The binder covers a mostly helical surface of the copper-sensing transcriptional repressor CsoR, where basic and acidic side chains are interspersed with glutamines, glycines and a few hydrophobic residues. Every structure and binding outcome described here is computed; none has been measured.

Target sequence: MNDEKKKAVQLLKTARGQIEGIIKMIEDERYCIDISNQLMAVTALIKKSNKHILEQHLHGCVKAAFENEADKEKKLEELNKVIAKLMGN

Starting 80-residue minibinder: PPRARSRRRRSAFTLAIQQAFVDELLDADDDEEGLRIFRAYYRYAKSKGVDEAVESLERIARAQFEDNPEAFERVLREAQ

The predicted pose of the binder on its target:
């Protein structure tokens, strides 16, 4: 497993543990804004994990474009799709 | 009310320290370095008396080091 995938897994493991904590906060009837802030923190972890996944794919697309001139346009189109996802579309 | 402001300060501290801890763990080279980082953050949160932050840091570390539970539990005992 490469470094980007390892980072994505690390972030997802953290998110899983934090979700368990949020469930307990709700069960304990904690203040709703505190719960919401923790939910937003988990959302940021998941987005960061997705960013690492897309960066791994981007590196693969760039390498493939350098290896085969004939496939260059297809790989650049895939690159545009990855960039669009990274910008939050 | 003053109690709401104190609770909000503790909640903000917890959010900030857990985010900083996650960021440092992401850059750690191996479990040994990650556990040293955990120990430092855990002791710091305990010194501030913010139980919510201590619990959050422990949850994050337990998840991160689930494949090395003996090392995690040893460090947790030492840091308490």
């Amino acid at each position: 497993m490469n470094d980007e995938k390892k980072k994505a897994v690390q972030l997802l493991k953290t998110a899983r543990g934090q979700i368990e904590g949020i469930i307990k906060m709700i069960e304990d009837e904690r203040y709703c804004i505190d719960i919401s802030n923790q939910l937003m923190a988990v959302t940021a972890l998941i987005k960061k994990s997705n960013k690492h996944i897309l960066e791994q794919h981007l590196h693969g697309c760039v390498k493939a474009a350098f290896e085969n001139e004939a496939d260059k346009e297809k790989k650049l189109e895939e690159l545009n799709k990855v960039i669009a996802k990274l910008m939050g579309n | 009310p003053p109690r709401a402001r104190s609770r909000r300060r503790r909640s903000a501290f917890t959010l900030a320290i857990q985010q900083a801890f996650v960021d440092e763990l992401l850059d750690a080279d191996d479990d040994e370095e990650g556990l040293r980082i955990f120990r430092a953050y855990y002791r710091y949160a305990k010194s501030k008396g913010v139980d919510e932050a201590v619990e959050s840091l422990e949850r994050i570390a337990r998840a991160q080091f689930e494949d090395n539970p003996e090392a995690f539990e040893r460090v947790l005992r030492e840091a308490q």

The binder meets this surface through helix 1, helix 3 and the loop after helix 3. Each candidate is made from the running best and compared with it.

## Candidate 1: D23N

D23N ranks worse than the starting design. Binder Asp23, in helix 1, forms a salt bridge with target Lys48, whereas the Asn23 variant yields no reliable model of the complex. Asparagine keeps the size of aspartate but drops its charge, so the lost attraction is a plausible cause.

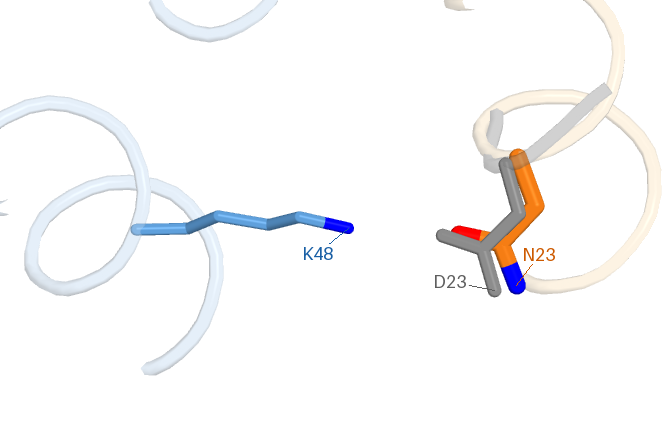
D23N beside target Lys48, with the old side chain in gray, the new one in orange and the target in blue. Dashes in these pictures mark polar contacts in a single prediction; the text follows the consensus of the predictions, so the two can differ.

## Candidate 2: A63D

Predicted binding is weaker with A63D. Binder Ala63, in helix 3, only grazes target Lys13. An acid might seem suited to this basic neighborhood, but the mutant cannot be placed on the target with confidence, leaving no contacts to explain the result.

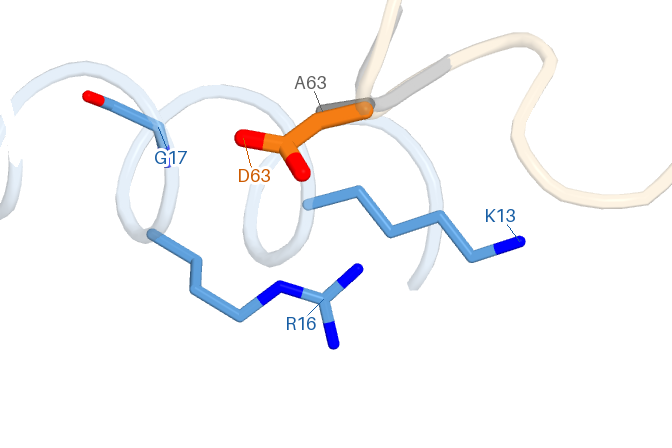
A63D with target Lys13, Arg16 and Gly17.

## Candidate 3: D67L

D67L is a predicted loss. Binder Asp67 reaches from the loop to form a salt bridge with target Lys13. Leucine cannot pair with a charge, which may account for the loss, although the mutant's binding geometry is too uncertain to confirm this.

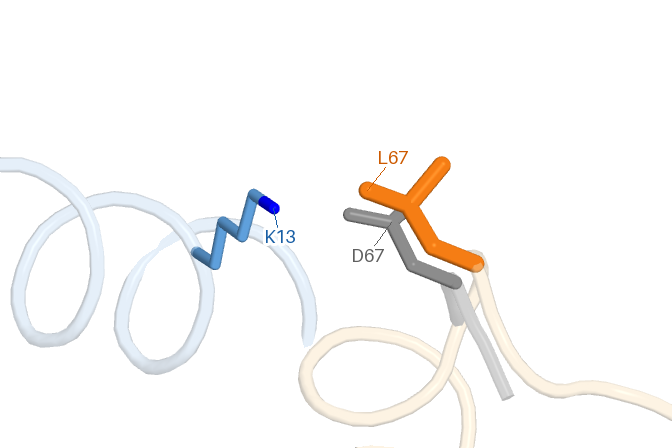
D67L next to target Lys13.

## Candidate 4: A63S

With A63S, predicted affinity increases greatly, and this candidate becomes the running best. Where alanine made only marginal contact, binder Ser63 hydrogen-bonds to the backbone of target Lys13 and engages Arg16 through both its own backbone and its side chain. A hydroxyl adds little bulk and no charge, so it probably suits a close approach to the target helix that aspartate does not.

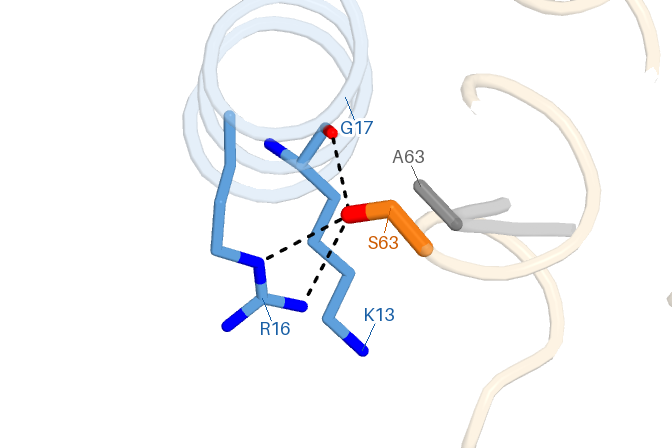
A63S with target Lys13, Arg16 and Gly17.

## Candidate 5: Q18H

Q18H ranks far worse. Binder Gln18, in helix 1, hydrogen-bonds to target Gln38, and with histidine no dependable bound arrangement emerges. The shorter, more rigid imidazole may be unable to reproduce the reach and geometry of the glutamine amide.

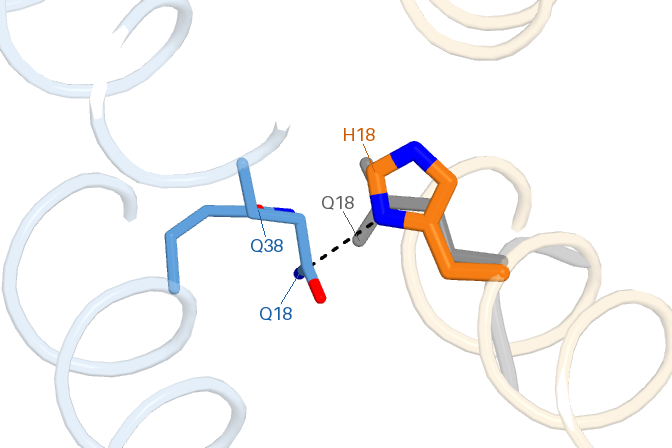
Binder Q18H with target Gln18 and Gln38.

## Candidate 6: T14N

T14N is expected to reduce affinity. At this helix 1 position, threonine and asparagine both merely brush target Gln38, and the mutant even adds a hydrogen bond between binder Gln18 and target Gln18. The contacts do not explain the loss.

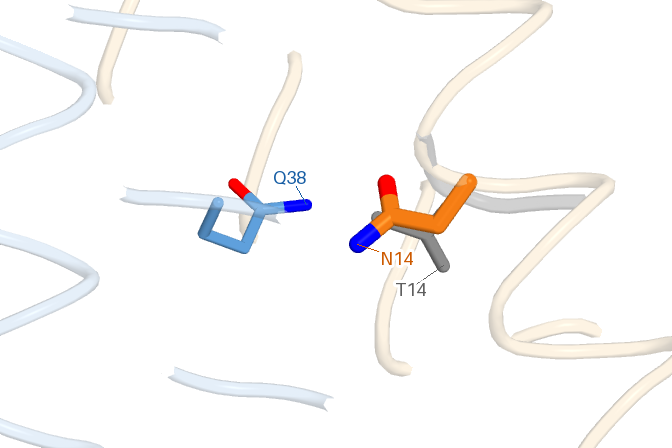
T14N near target Gln38.

## Candidate 7: S63Y

S63Y gives weaker predicted binding. Binder Tyr63 lies against target Lys13, Arg16, Gly17 and Glu20 and hydrogen-bonds to Glu20, while binder Gln18 and Arg59 also gain packing. However, the serine's hydrogen bonds disappear, as does the salt bridge from binder Asp67 to target Lys13. Broader contact apparently does not make up for the close polar fit.

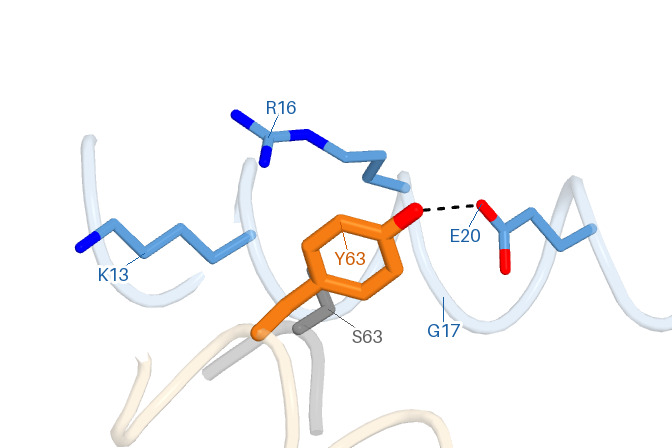
S63Y with target Lys13, Arg16, Gly17 and Glu20.

## Candidate 8: R59Y

R59Y brings a predicted gain and is carried forward. Binder Arg59, in helix 3, rests on target Glu20 and Gly21; tyrosine keeps that contact and extends it to Gly17 and Lys24. Glycines leave the face of a helix exposed, and a flat aromatic ring is likely a good cover for it.

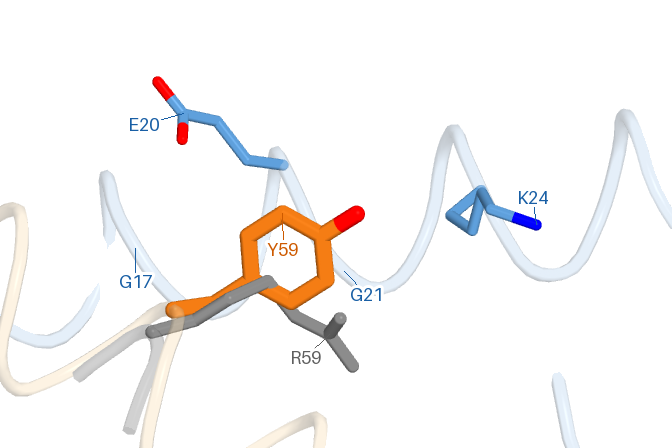
R59Y with target Gly17, Glu20, Gly21 and Lys24.

## Candidate 9: T14Y

Predicted affinity decreases sharply with T14Y. Unlike the threonine, binder Tyr14 packs against target Gln38 and hydrogen-bonds to it. Elsewhere, binder Glu52 loses its salt bridge with target Arg30, and binder Tyr59 loses contact with Gly17. The ring may displace helix 3, but bulk alone would not explain why asparagine also ranks below threonine.

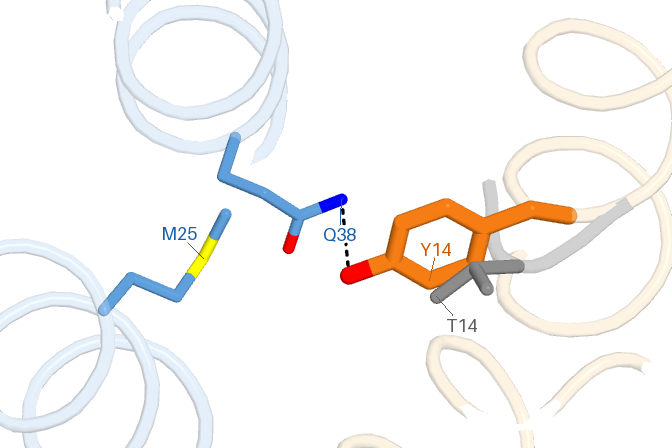
T14Y with target Met25 and Gln38.

## Candidate 10: S56M

S56M ranks better and becomes the running best. Binder Ser56, in helix 3, has no consistent partner, whereas methionine reaches target Gln18 and Gly21. The longer, flexible, nonpolar side chain probably fills empty space over the glycine, outweighing the contact that binder Tyr59 gives up with Gly17.

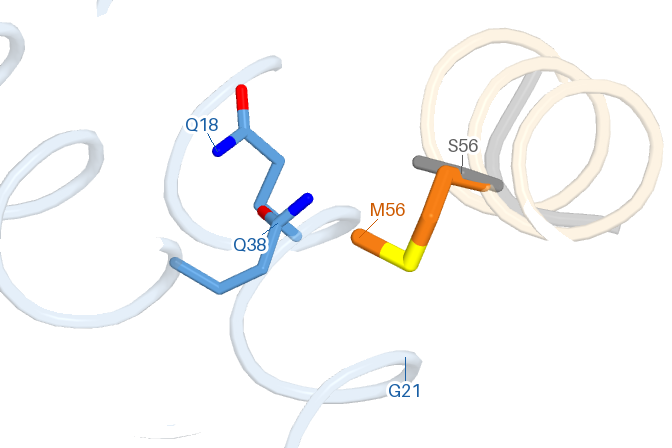
S56M with target Gln18, Gly21 and Gln38.

## Candidate 11: L26Q

L26Q leaves predicted binding about the same and is not kept. Binder Leu26, in helix 1, sits against target Lys7, Gln10 and Leu11. Glutamine still packs against Lys7 and Leu11, and it hydrogen-bonds to Gln10 and the Lys7 backbone. This partly polar patch seems to accept either chemistry.

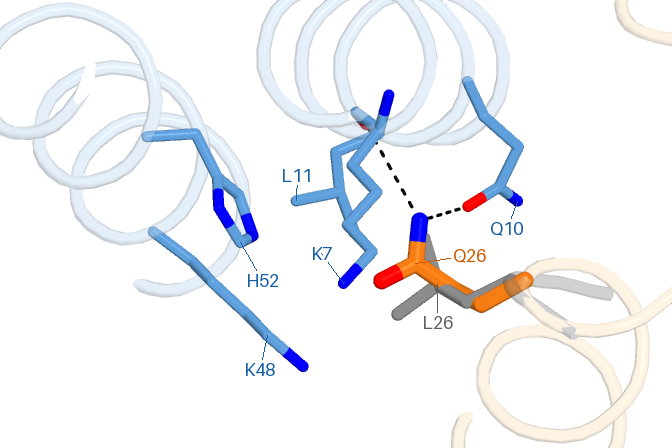
L26Q with target Lys7, Gln10, Leu11, Lys48 and His52.

## Candidate 12: L25H/D27E/E52I

Together, L25H/D27E/E52I are expected to enhance affinity, and all three are carried forward. In helix 1, binder His25 retains the leucine's backbone hydrogen bond to target Gln10 and adds side-chain hydrogen bonding and packing there. Binder Glu27 forms a salt bridge with target Lys7, where the shorter aspartate had no lasting contact.

In helix 3, binder Glu52 paired with target Arg30 but also lay close to the like-charged Asp34. Isoleucine gives up both the attraction and the repulsion, and packs against target Met25 and Arg30. Binder Asp67 also pairs with Lys13 in this model, while binder Gln64 loses a hydrogen bond to the Gln10 backbone. Each mutation could contribute, but none is tested alone.

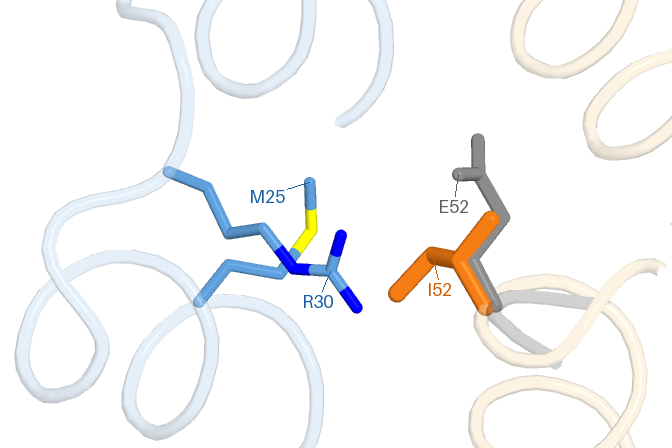
E52I with target Met25 and Arg30.

## Candidate 13: L15V

Predicted affinity is essentially unchanged by L15V, so leucine stays. Binder Leu15, in helix 1, packs against target Asn37 and Gln38, while the shorter valine scarcely reaches Gln38. A new hydrogen bond from binder Ser11 to Asn37 may compensate, or the leucine's packing may contribute little.

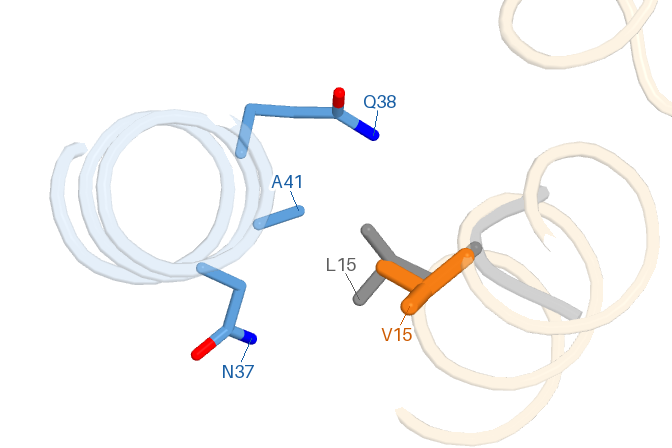
L15V with target Asn37, Gln38 and Ala41.

## Candidate 14: Q64Y

Q64Y results in a predicted loss. Binder Gln64, in helix 3, hydrogen-bonds to target Thr14; tyrosine instead packs against and hydrogen-bonds to Gln10. Binder His25 loses its own hydrogen bonds to Gln10, and binder Leu26 comes away from Lys7. The ring appears to compete for a residue that helix 1 already engages.

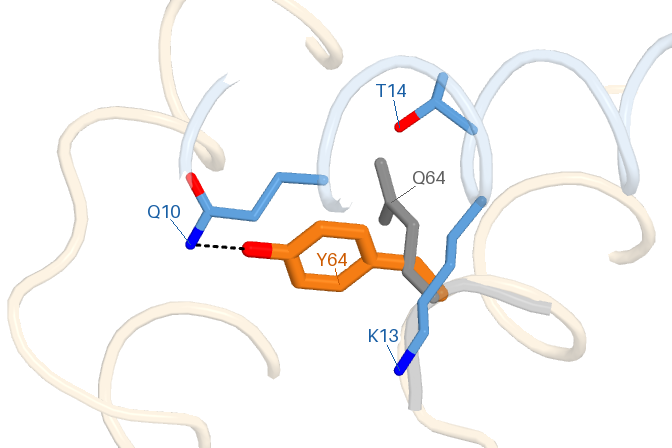
Q64Y with target Gln10, Lys13 and Thr14.

## Candidate 15: D23Y/L26M/E66Q

D23Y/L26M/E66Q ranks worse. Binder Tyr23 replaces the salt bridge to target Lys48 with a hydrogen bond and packing, and Met26 keeps the leucine's partners. In the binder's loop, Glu66 had salt bridges with target Lys13 and Arg16, whereas glutamine only hydrogen-bonds to Arg16.

Binder Glu27 and Asp67 lose their salt bridges too, although Gln64 regains its hydrogen bond to the target Gln10 backbone. Removing acids opposite a basic surface is a likely cause, consistent with D23N, but the mutations' effects cannot be separated.

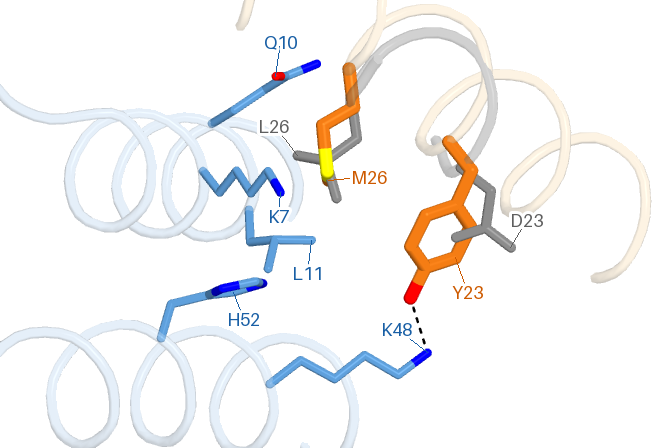
D23Y and L26M with target Lys7, Gln10, Leu11, Lys48 and His52.

## Candidate 16: L15R

With L15R, predicted binding is weaker. Arginine loses the leucine's packing against target Asn37 and Gln38 and finds no stable partner. Binder Arg7 and Ser11 lose contacts with target Asp34, and the Asp67 salt bridge breaks, despite new contacts from binder Ser11, Asp51 and Ile52. Since valine is tolerated, the added length and charge probably matter more than the missing packing.

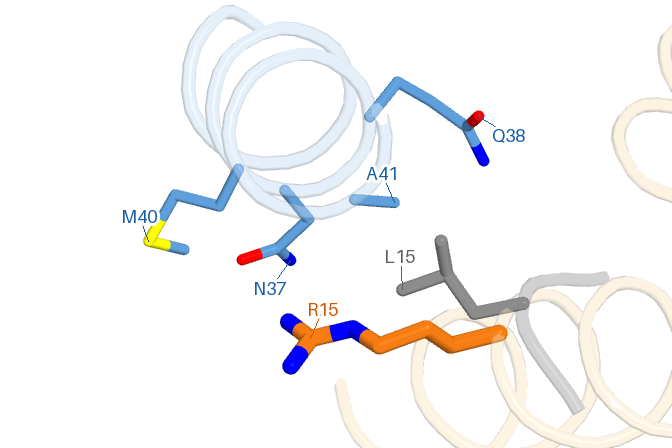
L15R with target Asn37, Gln38, Met40 and Ala41.

## Candidate 17: S63Y

On the current running best, S63Y again decreases predicted affinity. Binder Tyr63 covers target Arg16, Gly17 and Glu20 but forms none of the serine's hydrogen bonds. Binder Ile52, Glu55 and Met56 gain contacts, while in helix 1 Arg7 loses target Asp34 and Leu15 loses Gln38. The same outcome in two backgrounds supports a preference for the small hydroxyl side chain.

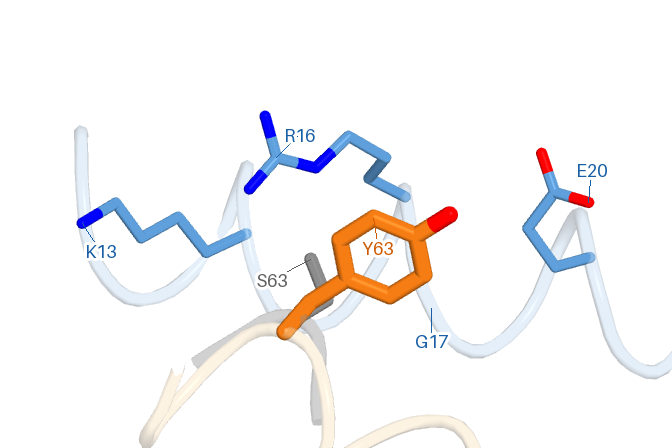
S63Y with target Lys13, Arg16, Gly17 and Glu20.

## Candidate 18: Q18I

Q18I is expected to reduce affinity. The binder's hydrogen bond to target Gln38 gives way to only faint contact with target Gln18 and Gln38. Binder Glu55 gains a salt bridge with Arg30, while binder Asp67 loses its bridge with Lys13. Taken with Q18H, this suggests that the position needs a long, flexible amide.

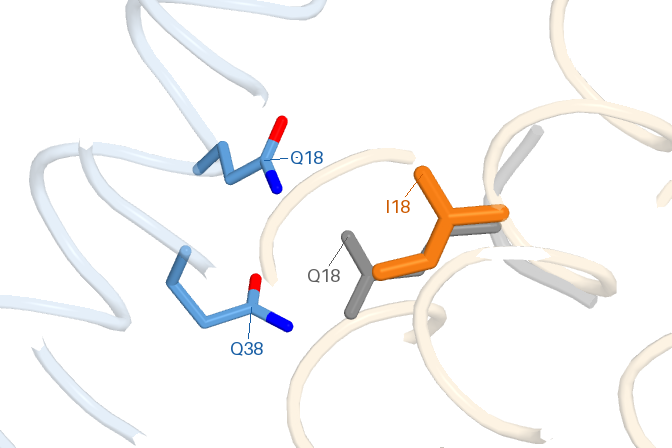
Binder Q18I with target Gln18 and Gln38.

## The final design

Candidate 12 is the overall best. It carries L25H/D27E/E52I/S56M/R59Y/A63S, ranks far better than the starting design and has a confidently predicted interface.

Final sequence: PPRARSRRRRSAFTLAIQQAFVDEHLEADDDEEGLRIFRAYYRYAKSKGVDIAVEMLEYIARSQFEDNPEAFERVLREAQ

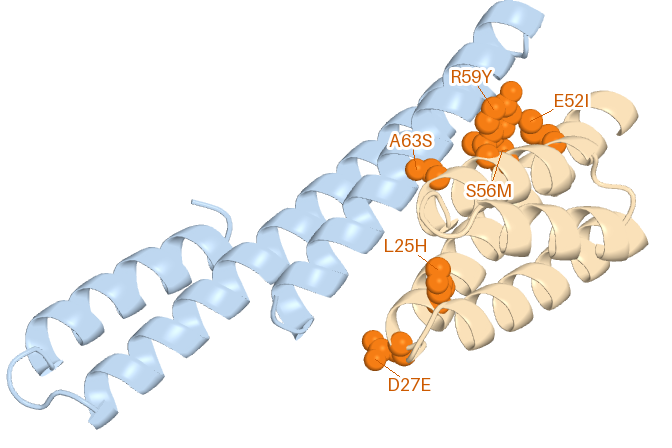
The final complex, with the target in pale blue, the binder in pale orange and the side chains that differ from the start as orange spheres.

## What the predictions favor

On binder helix 3, the predictions favor a small, neutral hydrogen-bonding residue at position 63, where serine meets target Lys13 and Arg16. They also favor larger, uncharged side chains over target Gly21, namely Met56 and Tyr59. Binder Ile60 packs against target Thr14 and Gln18 but is not varied, and Gln64 is preferred to tyrosine.

Acids are favored opposite the target's basic residues: binder Asp23 at Lys48, and Asp67 at Lys13. Binder Glu66 at Lys13 and Arg16 fits this pattern, though it is changed only in combination. His25, Glu27 and Ile52 are likewise supported only as a group.

On binder helix 1, Gln18 is preferred opposite target Gln38, and threonine is preferred at position 14. Binder Arg7 and Ser11 engage target Asp34 but remain untested. Position 15 accepts leucine or valine, and position 26 accepts leucine or glutamine.

The predictions argue against neutralizing Asp23 or Asp67, replacing Gln18 with histidine or isoleucine, and placing arginine at 15, aspartate at 63, asparagine at 14, or tyrosine at 14, 63 or 64. A large side chain is favored where it appears to fill open space, and disfavored where its new contacts come at the cost of existing hydrogen bonds and salt bridges.